# Minibinder variants against a Chloroflexota nucleotidyltransferase domain protein

The target is a polymerase beta nucleotidyltransferase domain-containing protein from Chloroflexota.

Target sequence: MPFRFILTPMNQQRHAQLKKALDQIFHVLITQYQPEKIILFGSMATGNVTEWSDLDLVIIKETSLPFLQRLKQIALLCLAPVSVNYFIYTPQEFEQMVAERHHFICNEVLAKGKVLYERQPAPAVA

Starting binder sequence: SDEEAREYVRQAAEYAAKVRGRPPPRRSASGGREVPELSEDDFYFLPREVAEEVRREYRRARRAQ

Here is the predicted structure of the unmutated complex.
């Protein structure tokens, strides 16, 4: 852990709990859901974790499912002992929200979040 | 159906309350068949198409009441 302000013992416990859950969820997403991008935001991204903090994840995934059905799909796929707020957008939806300067996407997700994963084209073999 | 539209709107409202950190919409004493009142702030995080879908189902559910 780099040099930073030390959380209270209860907040440190929540942070560790959220971290373990995040690692488990990330593995499932990468191996089974295969999204284009995963962005962590909220308290885990900023470090301001309290005992009531949740995991907040934006997931960019090509899909034909309506928004609420995407949430049901993820809930069946990912089991977690913590509350997770999923925000699952298609690439087109996300690009359009950015182009519109959507307040939530620009000011909470992009400005304060951390990209955990982004699918890259295979590198050229030289 | 009218029941499907009410359930869709209820699910959208419950999710919006959850992600904003608010208590879920109250159910009526008559068994929760009322369509919850929605505001623009409830769905700040939704893409435009999804927000329009929620509003469309909301209007459908309200007409059925």
């Amino acid at each position: 852990m780099p040099f930073r302000f030390i959380l209270t013992p209860m907040n440190q416990q929540r942070h560790a709990q959220l971290k373990k859950a995040l690692d488990q969820i990330f593995h499932v997403l990468i191996t089974q859901y295969q999204p284009e991008k995963i962005i962590l935001f909220g308290s885990m991204a900023t470090g301001n974790v309290t005992e009531w903090s949740d995991l907040d994840l934006v997931i960019i995934k090509e899909t034909s499912l309506p928004f609420l059905q995407r949430l049901k799909q993820i809930a069946l796929l990912c089991l977690a002992p913590v509350s997770v707020n999923y925000f699952i957008y298609t690439p087109q939806e996300f690009e359009q929200m950015v182009a519109e300067r959507h307040h939530f996407i620009c000011n909470e997700v992009l400005a304060k979040g951390k990209v955990l994963y982004e699918r890259q084209p295979a590198p050229a073999v030289a | 159906s009218d029941e499907e539209a009410r359930e869709y709107v209820r699910q959208a409202a419950e999710y919006a309350a959850k992600v904003r950190g608010r208590p879920p919409p109250r159910r009526s004493a008559s068994g929760g068949r009322e369509v919850p009142e929605l505001s623009e702030d409830d769905f700040y995080f939704l893409p435009r198409e999804v927000a329009e879908e929620v509003r469309r189902e909301y209007r459908r559910a309200r007409r059925a009441q």

All structures and binding effects described here are computed predictions, not experimental measurements.

## Tyrosine 15 to methionine, leucine 46 to isoleucine

In the starting binder, the first baseline, Tyr15 of helix 1 touches target Leu71 and hydrogen-bonds to the Tyr86 backbone. Loop residue Leu46 contacts target Phe67 and, through its backbone, His102. Predicted binding moves sharply downward. No reliable complex emerges, leaving the cause unresolved.

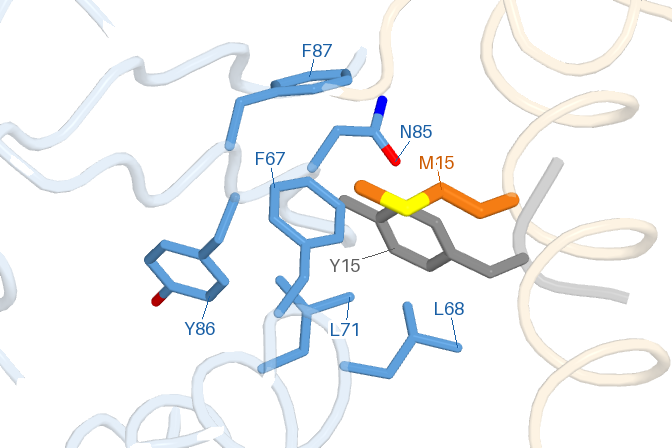
Tyrosine 15 to methionine, with the old side chain gray, the new one orange, and target residues, including Leu71 and Tyr86, blue. These views use one predicted model apiece and draw its polar contacts as dashes; the text goes by what most predictions agree on, which may be fewer bonds.

## Tyrosine 15 to phenylalanine, glutamate 53 to isoleucine

Binder Tyr15, bonded to target Tyr86, loses its hydroxyl, while Glu53 in helix 3 has no stable target contact. A large impairment is predicted. The binder cannot be placed with confidence, so neither mutation can be singled out.

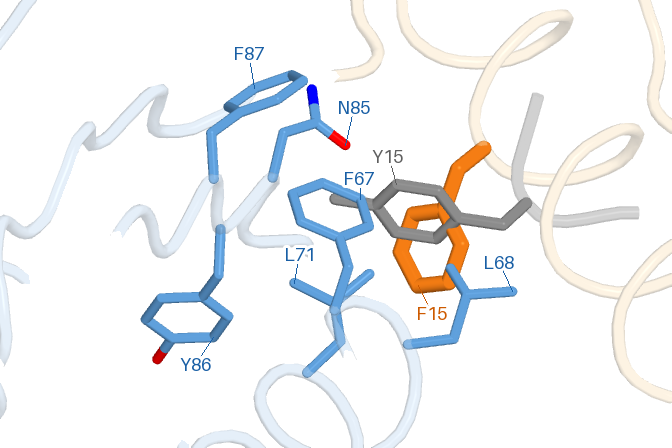
Tyrosine 15 to phenylalanine beside target Leu71, Tyr86 and Phe87.

## Tyrosine 44 to threonine, phenylalanine 45 to tryptophan

Binder Tyr44 in helix 2 rests on target Phe104, and loop residue Phe45 meets target Phe87 and Phe104. Should the binder carry both mutations, its affinity is expected to fall. Their backbone hydrogen bonds to target His102 and Tyr89 survive. Trp45 also reaches target Phe67, but Thr44 loses Phe104, suggesting a cost from lost aromatic packing or tryptophan's bulk.

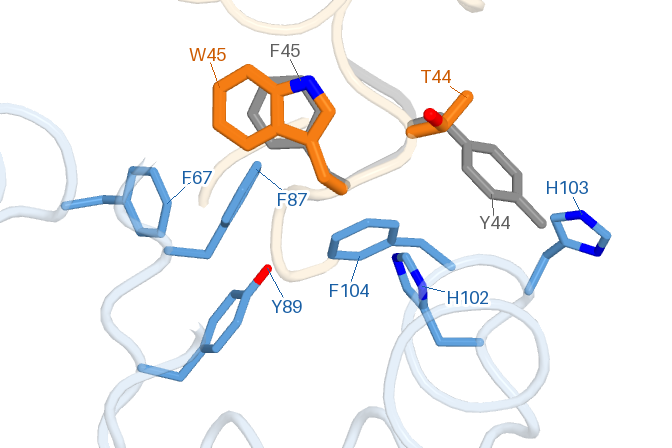
Tyrosine 44 to threonine and phenylalanine 45 to tryptophan near target Phe67, Phe87 and Phe104.

## Tyrosine 15 to methionine, tyrosine 44 to histidine

Binder Tyr15 contacts target Leu71 and Tyr86, and binder Tyr44 contacts His102 and Phe104. Introduced into the baseline, the mutations produce a large predicted loss in binding. Altering two aromatic contacts may be responsible, though there is no dependable structure to inspect.

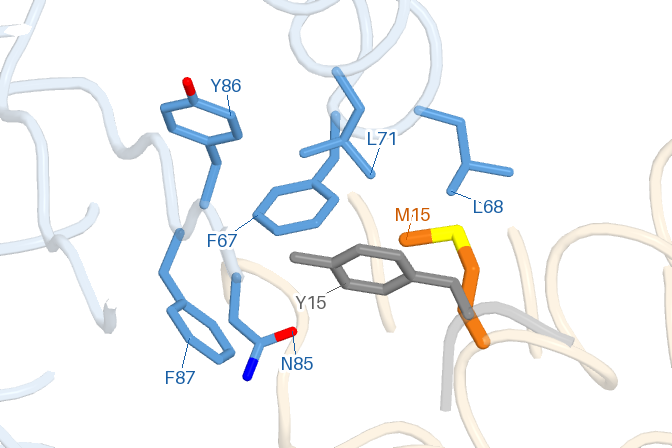
Tyrosine 15 to methionine, overlaid on the baseline pose, near target Leu71 and Tyr86.

## Tyrosine 15 to alanine, lysine 18 to leucine

On helix 1, Tyr15 hydrogen-bonds to target Tyr86, and Lys18 to target Asn85 and the Val84 backbone. The variant is predicted to bind less well than the baseline. Ala15 touches target Leu68 and Leu71, Leu18 meets target Lys72, and the helix gains other contacts with these residues. These apparently fail to offset the lost hydrogen bonds, including that between binder Tyr44 and target His102.

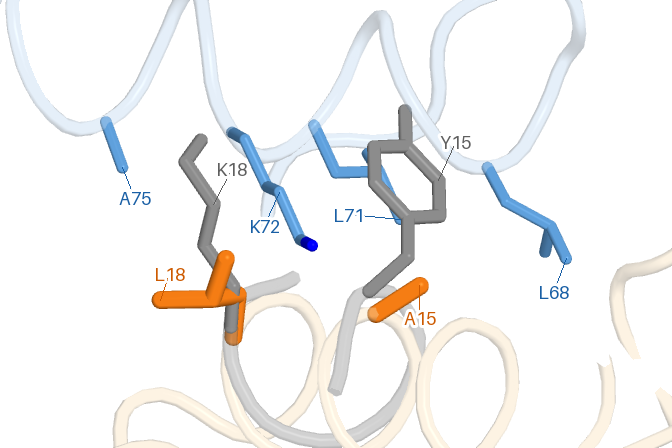
Tyrosine 15 to alanine and lysine 18 to leucine near target Leu68, Leu71 and Lys72, with the old binder overlaid on the new pose.

## Phenylalanine 45 to isoleucine, glutamate 49 to lysine

Binder Phe45 lies against target Phe87 and Phe104, whereas Glu49 in helix 3 has no steady partner. After these mutations, predicted affinity is much lower. The binding geometry is uncertain, but branched isoleucine may substitute poorly for a flat ring among aromatic neighbors.

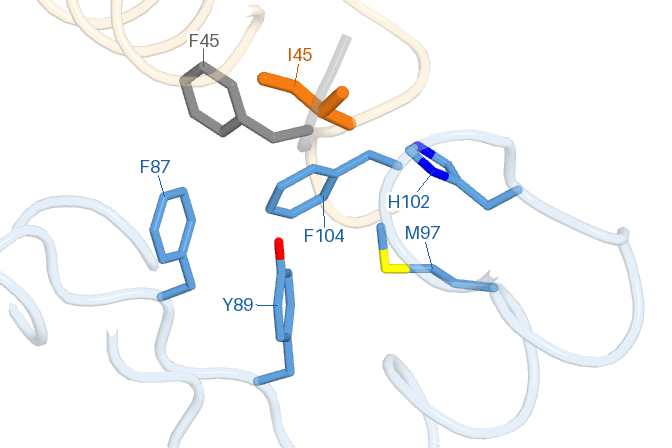
Phenylalanine 45 to isoleucine beside target Phe87, Tyr89 and Phe104.

## Alanine 12 to tryptophan, leucine 46 to arginine

Ala12 in helix 1 grazes target Leu68, and binder Leu46 leans on target Phe67. Computed binding drops steeply. No reliable pose results; crowding at position 12 and charge against a hydrophobic surface are both plausible causes.

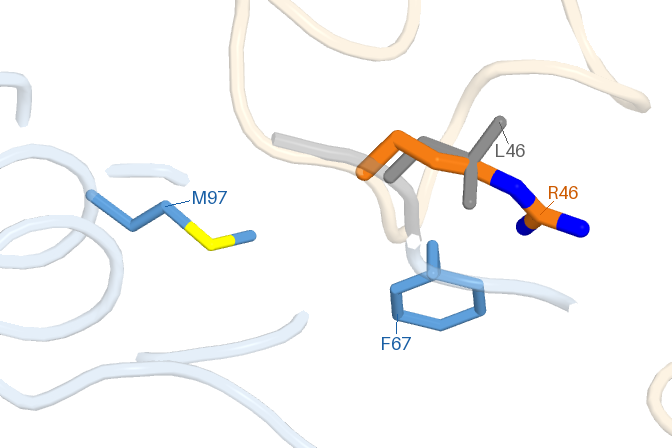
Leucine 46 to arginine near target Phe67 and Met97.

## Glutamate 40 to aspartate, leucine 46 to methionine

Glu40 in helix 2 makes no lasting target contact, while Leu46 engages target Phe67 and His102. The prediction is an improvement, and this variant becomes the baseline. Met46 keeps both contacts and Asp40 makes none. Binder Gln11, Tyr15 and Lys18 gain contacts with target Gln69, Leu68 and Leu71, respectively, although Lys18 loses its hydrogen bonds. Flexible methionine may let the interface settle differently, but its contribution is not isolated.

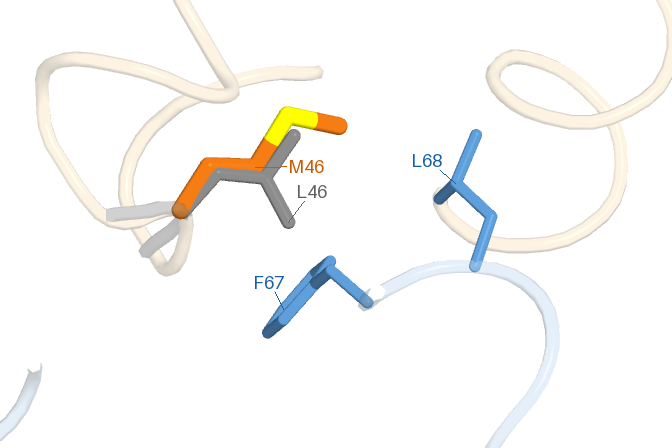
Leucine 46 to methionine beside target Phe67 and Leu68.

## Tyrosine 15 to phenylalanine, phenylalanine 45 to leucine

Binder Tyr15 now touches target Phe67, Leu68, Leu71 and Tyr86, and binder Phe45 touches Phe67, Phe87 and Phe104. With both mutations, affinity is expected to fall greatly. Phe15 loses target Tyr86, Leu45 loses target Phe87, and neither reaches Phe67, suggesting a loosened aromatic cluster.

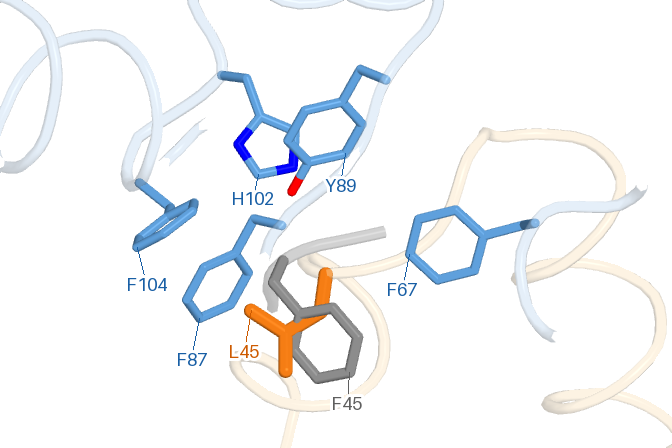
Phenylalanine 45 to leucine among target Phe67, Phe87 and Phe104.

## Phenylalanine 45 to leucine, arginine 48 to glutamate

Binder Phe45 sits among the target's phenylalanines, and Arg48 in helix 3 brushes target Glu100. In the baseline, these mutations produce a large computed loss in binding. No trustworthy pose emerges, but reduced packing and repulsion between glutamates could both contribute.

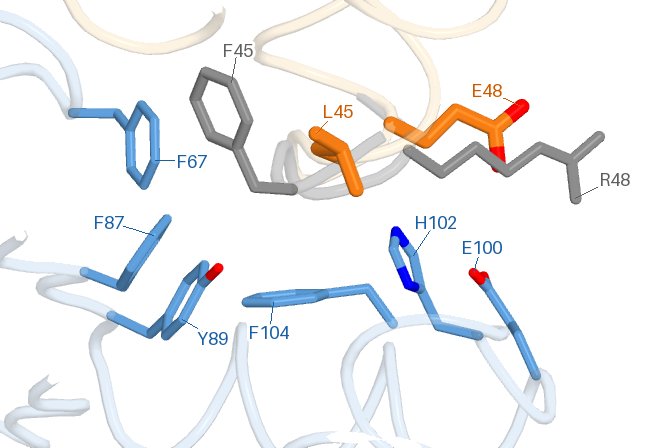
Phenylalanine 45 to leucine and arginine 48 to glutamate near target Phe87, Glu100 and Phe104.

## Glutamate 37 to aspartate, phenylalanine 45 to leucine

Binder loop residue Glu37 has no steady partner, while Phe45 contacts target Phe67, Phe87 and Phe104. The variant is predicted to bind far worse than the baseline, and its placement is uncertain. Leu45 is shared with the previous two variants, making the missing ring the likelier cause.

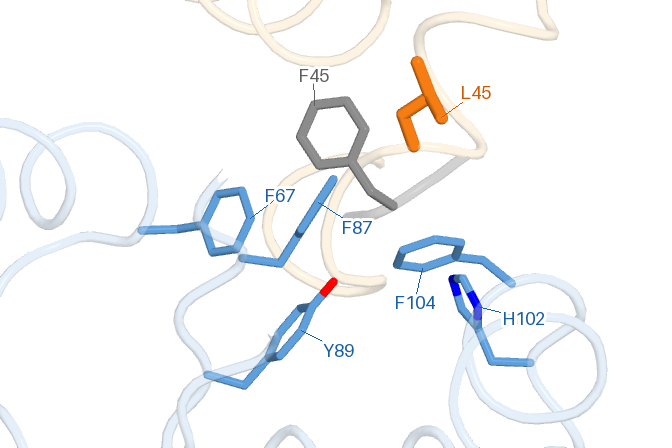
Phenylalanine 45 to leucine, overlaid on the baseline pose, near target Phe67, Phe87 and Phe104.

## Valine 19 to arginine, valine 50 to leucine

Val19 in helix 1 touches target Phe87, and Val50 in helix 3 touches target Phe67. After the mutations, modelled affinity is much lower. Both contacts persist, and binder Lys18 loses target Leu71, which hardly explains so large an effect. These sites may prefer compact side chains.

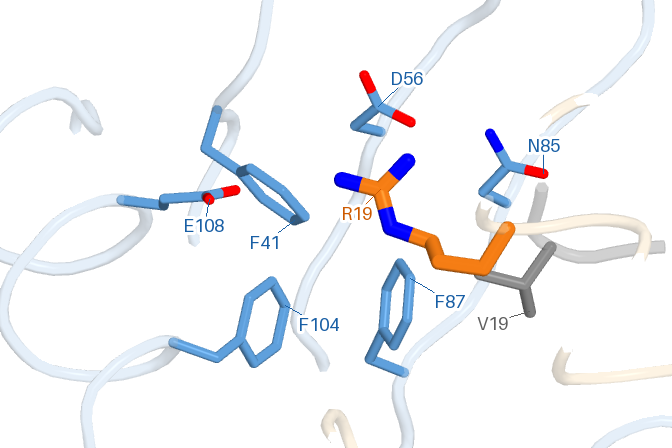
Valine 19 to arginine near target Asp56, Asn85 and Phe87.

## Tyrosine 8 to isoleucine, tyrosine 15 to arginine

Both helix 1 tyrosines contact target Leu68, and Tyr15 also meets Phe67, Leu71 and Tyr86. Predicted binding moves downward. Ile8 only skims target Leu68, while Arg15 keeps Leu71 and the Tyr86 hydrogen bond but loses Phe67 and Leu68. Thinner hydrophobic coverage is the likely cost.

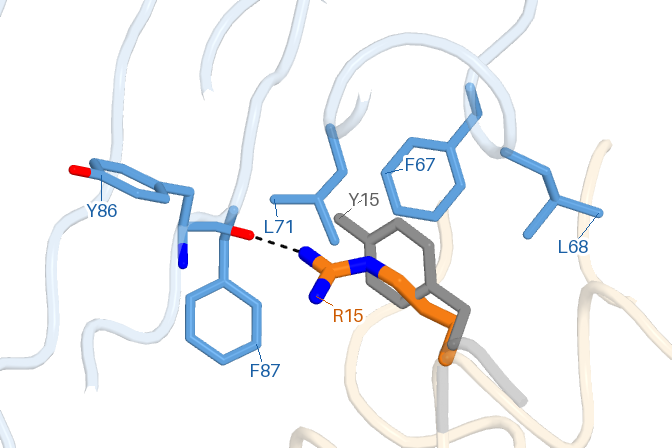
Tyrosine 15 to arginine beside target Phe67, Leu68, Leu71 and Tyr86.

## Methionine 46 to serine, arginine 48 to lysine

Binder Met46 covers target Phe67, and Arg48 lightly touches target Glu100. A severe impairment is predicted. The complex is poorly defined, but small, polar serine probably cannot replace methionine's packing.

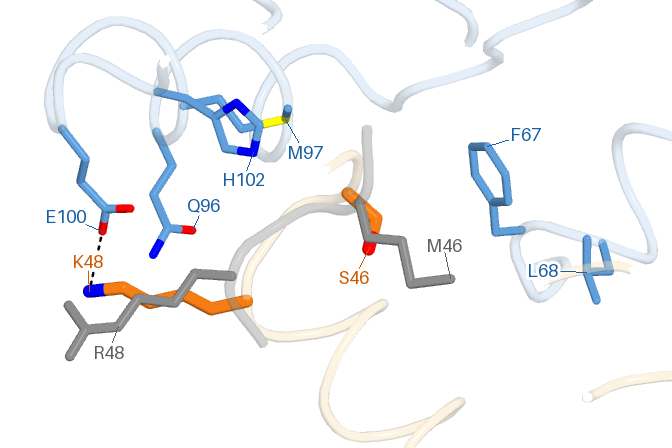
Methionine 46 to serine and arginine 48 to lysine near target Phe67, Glu100 and His102.

## Tyrosine 8 to leucine, lysine 18 to tyrosine

Binder Tyr8 and Lys18 rest on target Leu68 and Leu71, respectively. Should the binder carry both mutations, its affinity is expected to rise, and both enter the baseline. Leu8 retains target Leu68. Tyr18 packs against target Leu71 and Val84 and hydrogen-bonds to the Val84 backbone, while binder Gln11 trades target Gln69 for Leu68. Tyrosine's ring and hydroxyl plausibly suit this mixed surface, although Leu8 may also contribute.

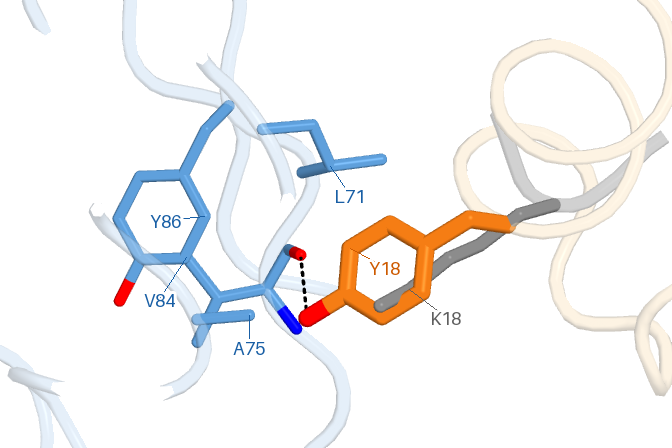
Lysine 18 to tyrosine beside target Leu71, Val84 and Tyr86.

## Glutamate 49 to arginine, valine 50 to phenylalanine

In helix 3, Glu49 lacks a steady partner and Val50 touches target Phe67. Added to the baseline, the mutations produce a predicted loss in binding. Arg49 grazes target Gln96, and Phe50 spans target Phe67 and Leu68. Hydrogen bonds appear elsewhere, but binder Leu8, Gln11 and Ala12 all lose Leu68, suggesting that the ring displaces helix 1 there.

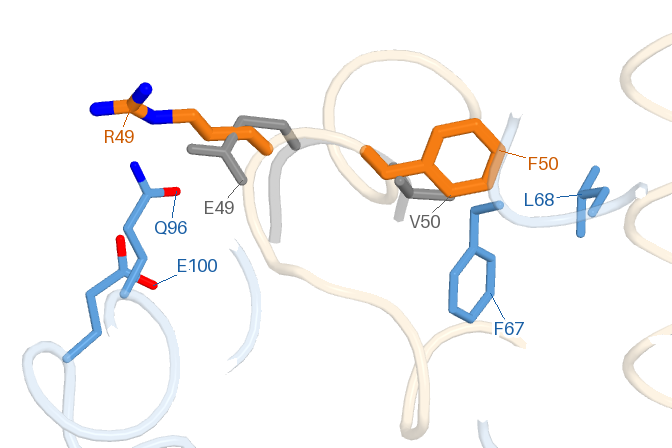
Glutamate 49 to arginine and valine 50 to phenylalanine near target Phe67, Leu68 and Gln96.

## Glutamine 11 to tyrosine, methionine 46 to leucine

Gln11 in helix 1 contacts target Leu68, and binder Met46 engages Phe67 and His102. The variant is modelled to bind far less well than the baseline. The binder shifts: Tyr11 meets target Leu71, Leu46 keeps target Phe67 without the His102 bond, and Tyr15 leaves target Phe67 and Leu68. Since Leu46 supports that bond in the starting binder, the bulkier Tyr11 may drive the shift.

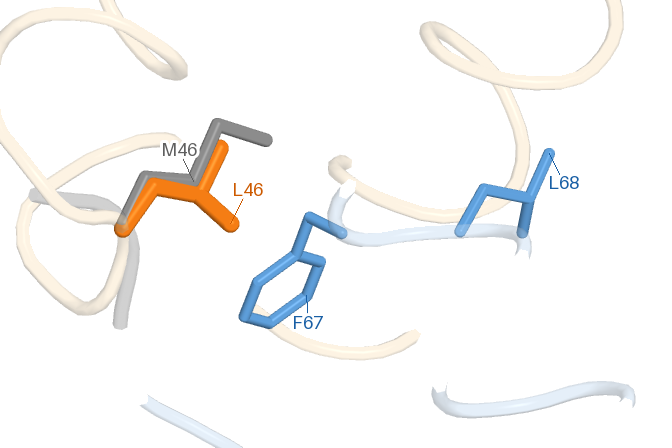
Methionine 46 to leucine beside target Phe67 and Leu68.

## Arginine 10 to phenylalanine, tyrosine 15 to phenylalanine

Arg10 in helix 1 has no stable target contact, while Tyr15 touches target Phe67, Leu68 and Leu71 and bonds to Tyr86. After these mutations, predicted affinity is higher, and both are kept. Phe10 makes no steady contact, and Phe15 trades the hydrogen bond for packing against target Phe87. Binder Tyr44 gains hydrogen bonds to target His103 and Glu108, although Leu8 and Ala12 lose target Leu68 and Phe45 loses target Phe67. Earlier Phe15 variants fare much worse, so the outcome seems to depend on the accompanying mutations.

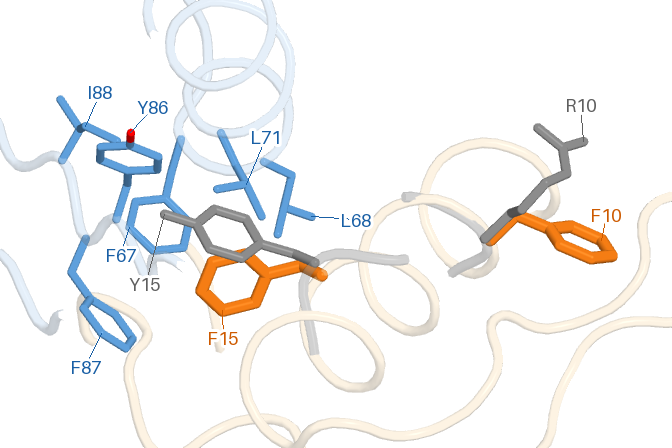
Arginine 10 to phenylalanine and tyrosine 15 to phenylalanine, with target Phe67, Leu68, Leu71 and Phe87.

## The resulting design and the target's preferences

This last variant is the best overall, with predicted binding far better than the start. It carries Leu8, Phe10, Phe15, Tyr18, Asp40 and Met46.

Final binder sequence: SDEEARELVFQAAEFAAYVRGRPPPRRSASGGREVPELSDDDFYFMPREVAEEVRREYRRARRAQ

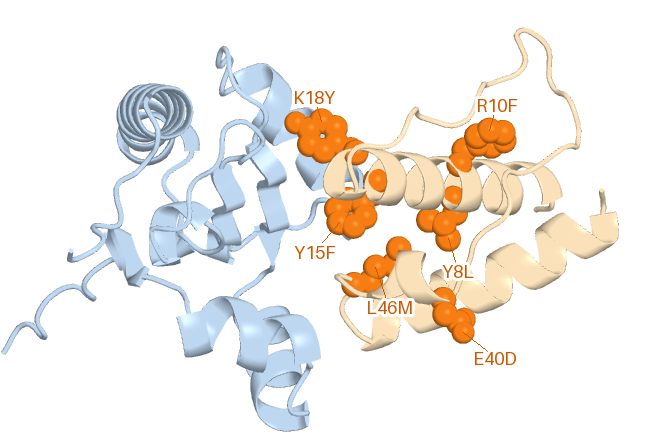
The final complex, with the target pale blue, the binder pale orange, and side chains that differ from the start as orange spheres.

The predictions favor hydrophobic coverage of target Phe67, Leu68, Leu71, Phe87 and Phe104, bordered by hydrogen bonds. On binder helix 1, this means an aromatic ring at 15, tyrosine at 18 to reach the target's Val84 backbone, compact valine at 19 and glutamine at 11.

Further along the binder, they favor aromatic Tyr44 and Phe45 and flexible, nonpolar Met46, a stretch whose backbone bonds to target His102 and Tyr89. Binder Pro47 fits against target Phe67, Tyr89, Glu93 and Met97, Arg48 forms a salt bridge with target Glu100, and small Val50 covers target Phe67.

They disfavor variants with nonaromatic residues at binder position 15, replacements for Tyr44 or Phe45, polar or charged residues at 46, an acid at 48, or added bulk at 11, 12, 19 or 50. Because all mutations come in pairs, each single-position preference remains an inference.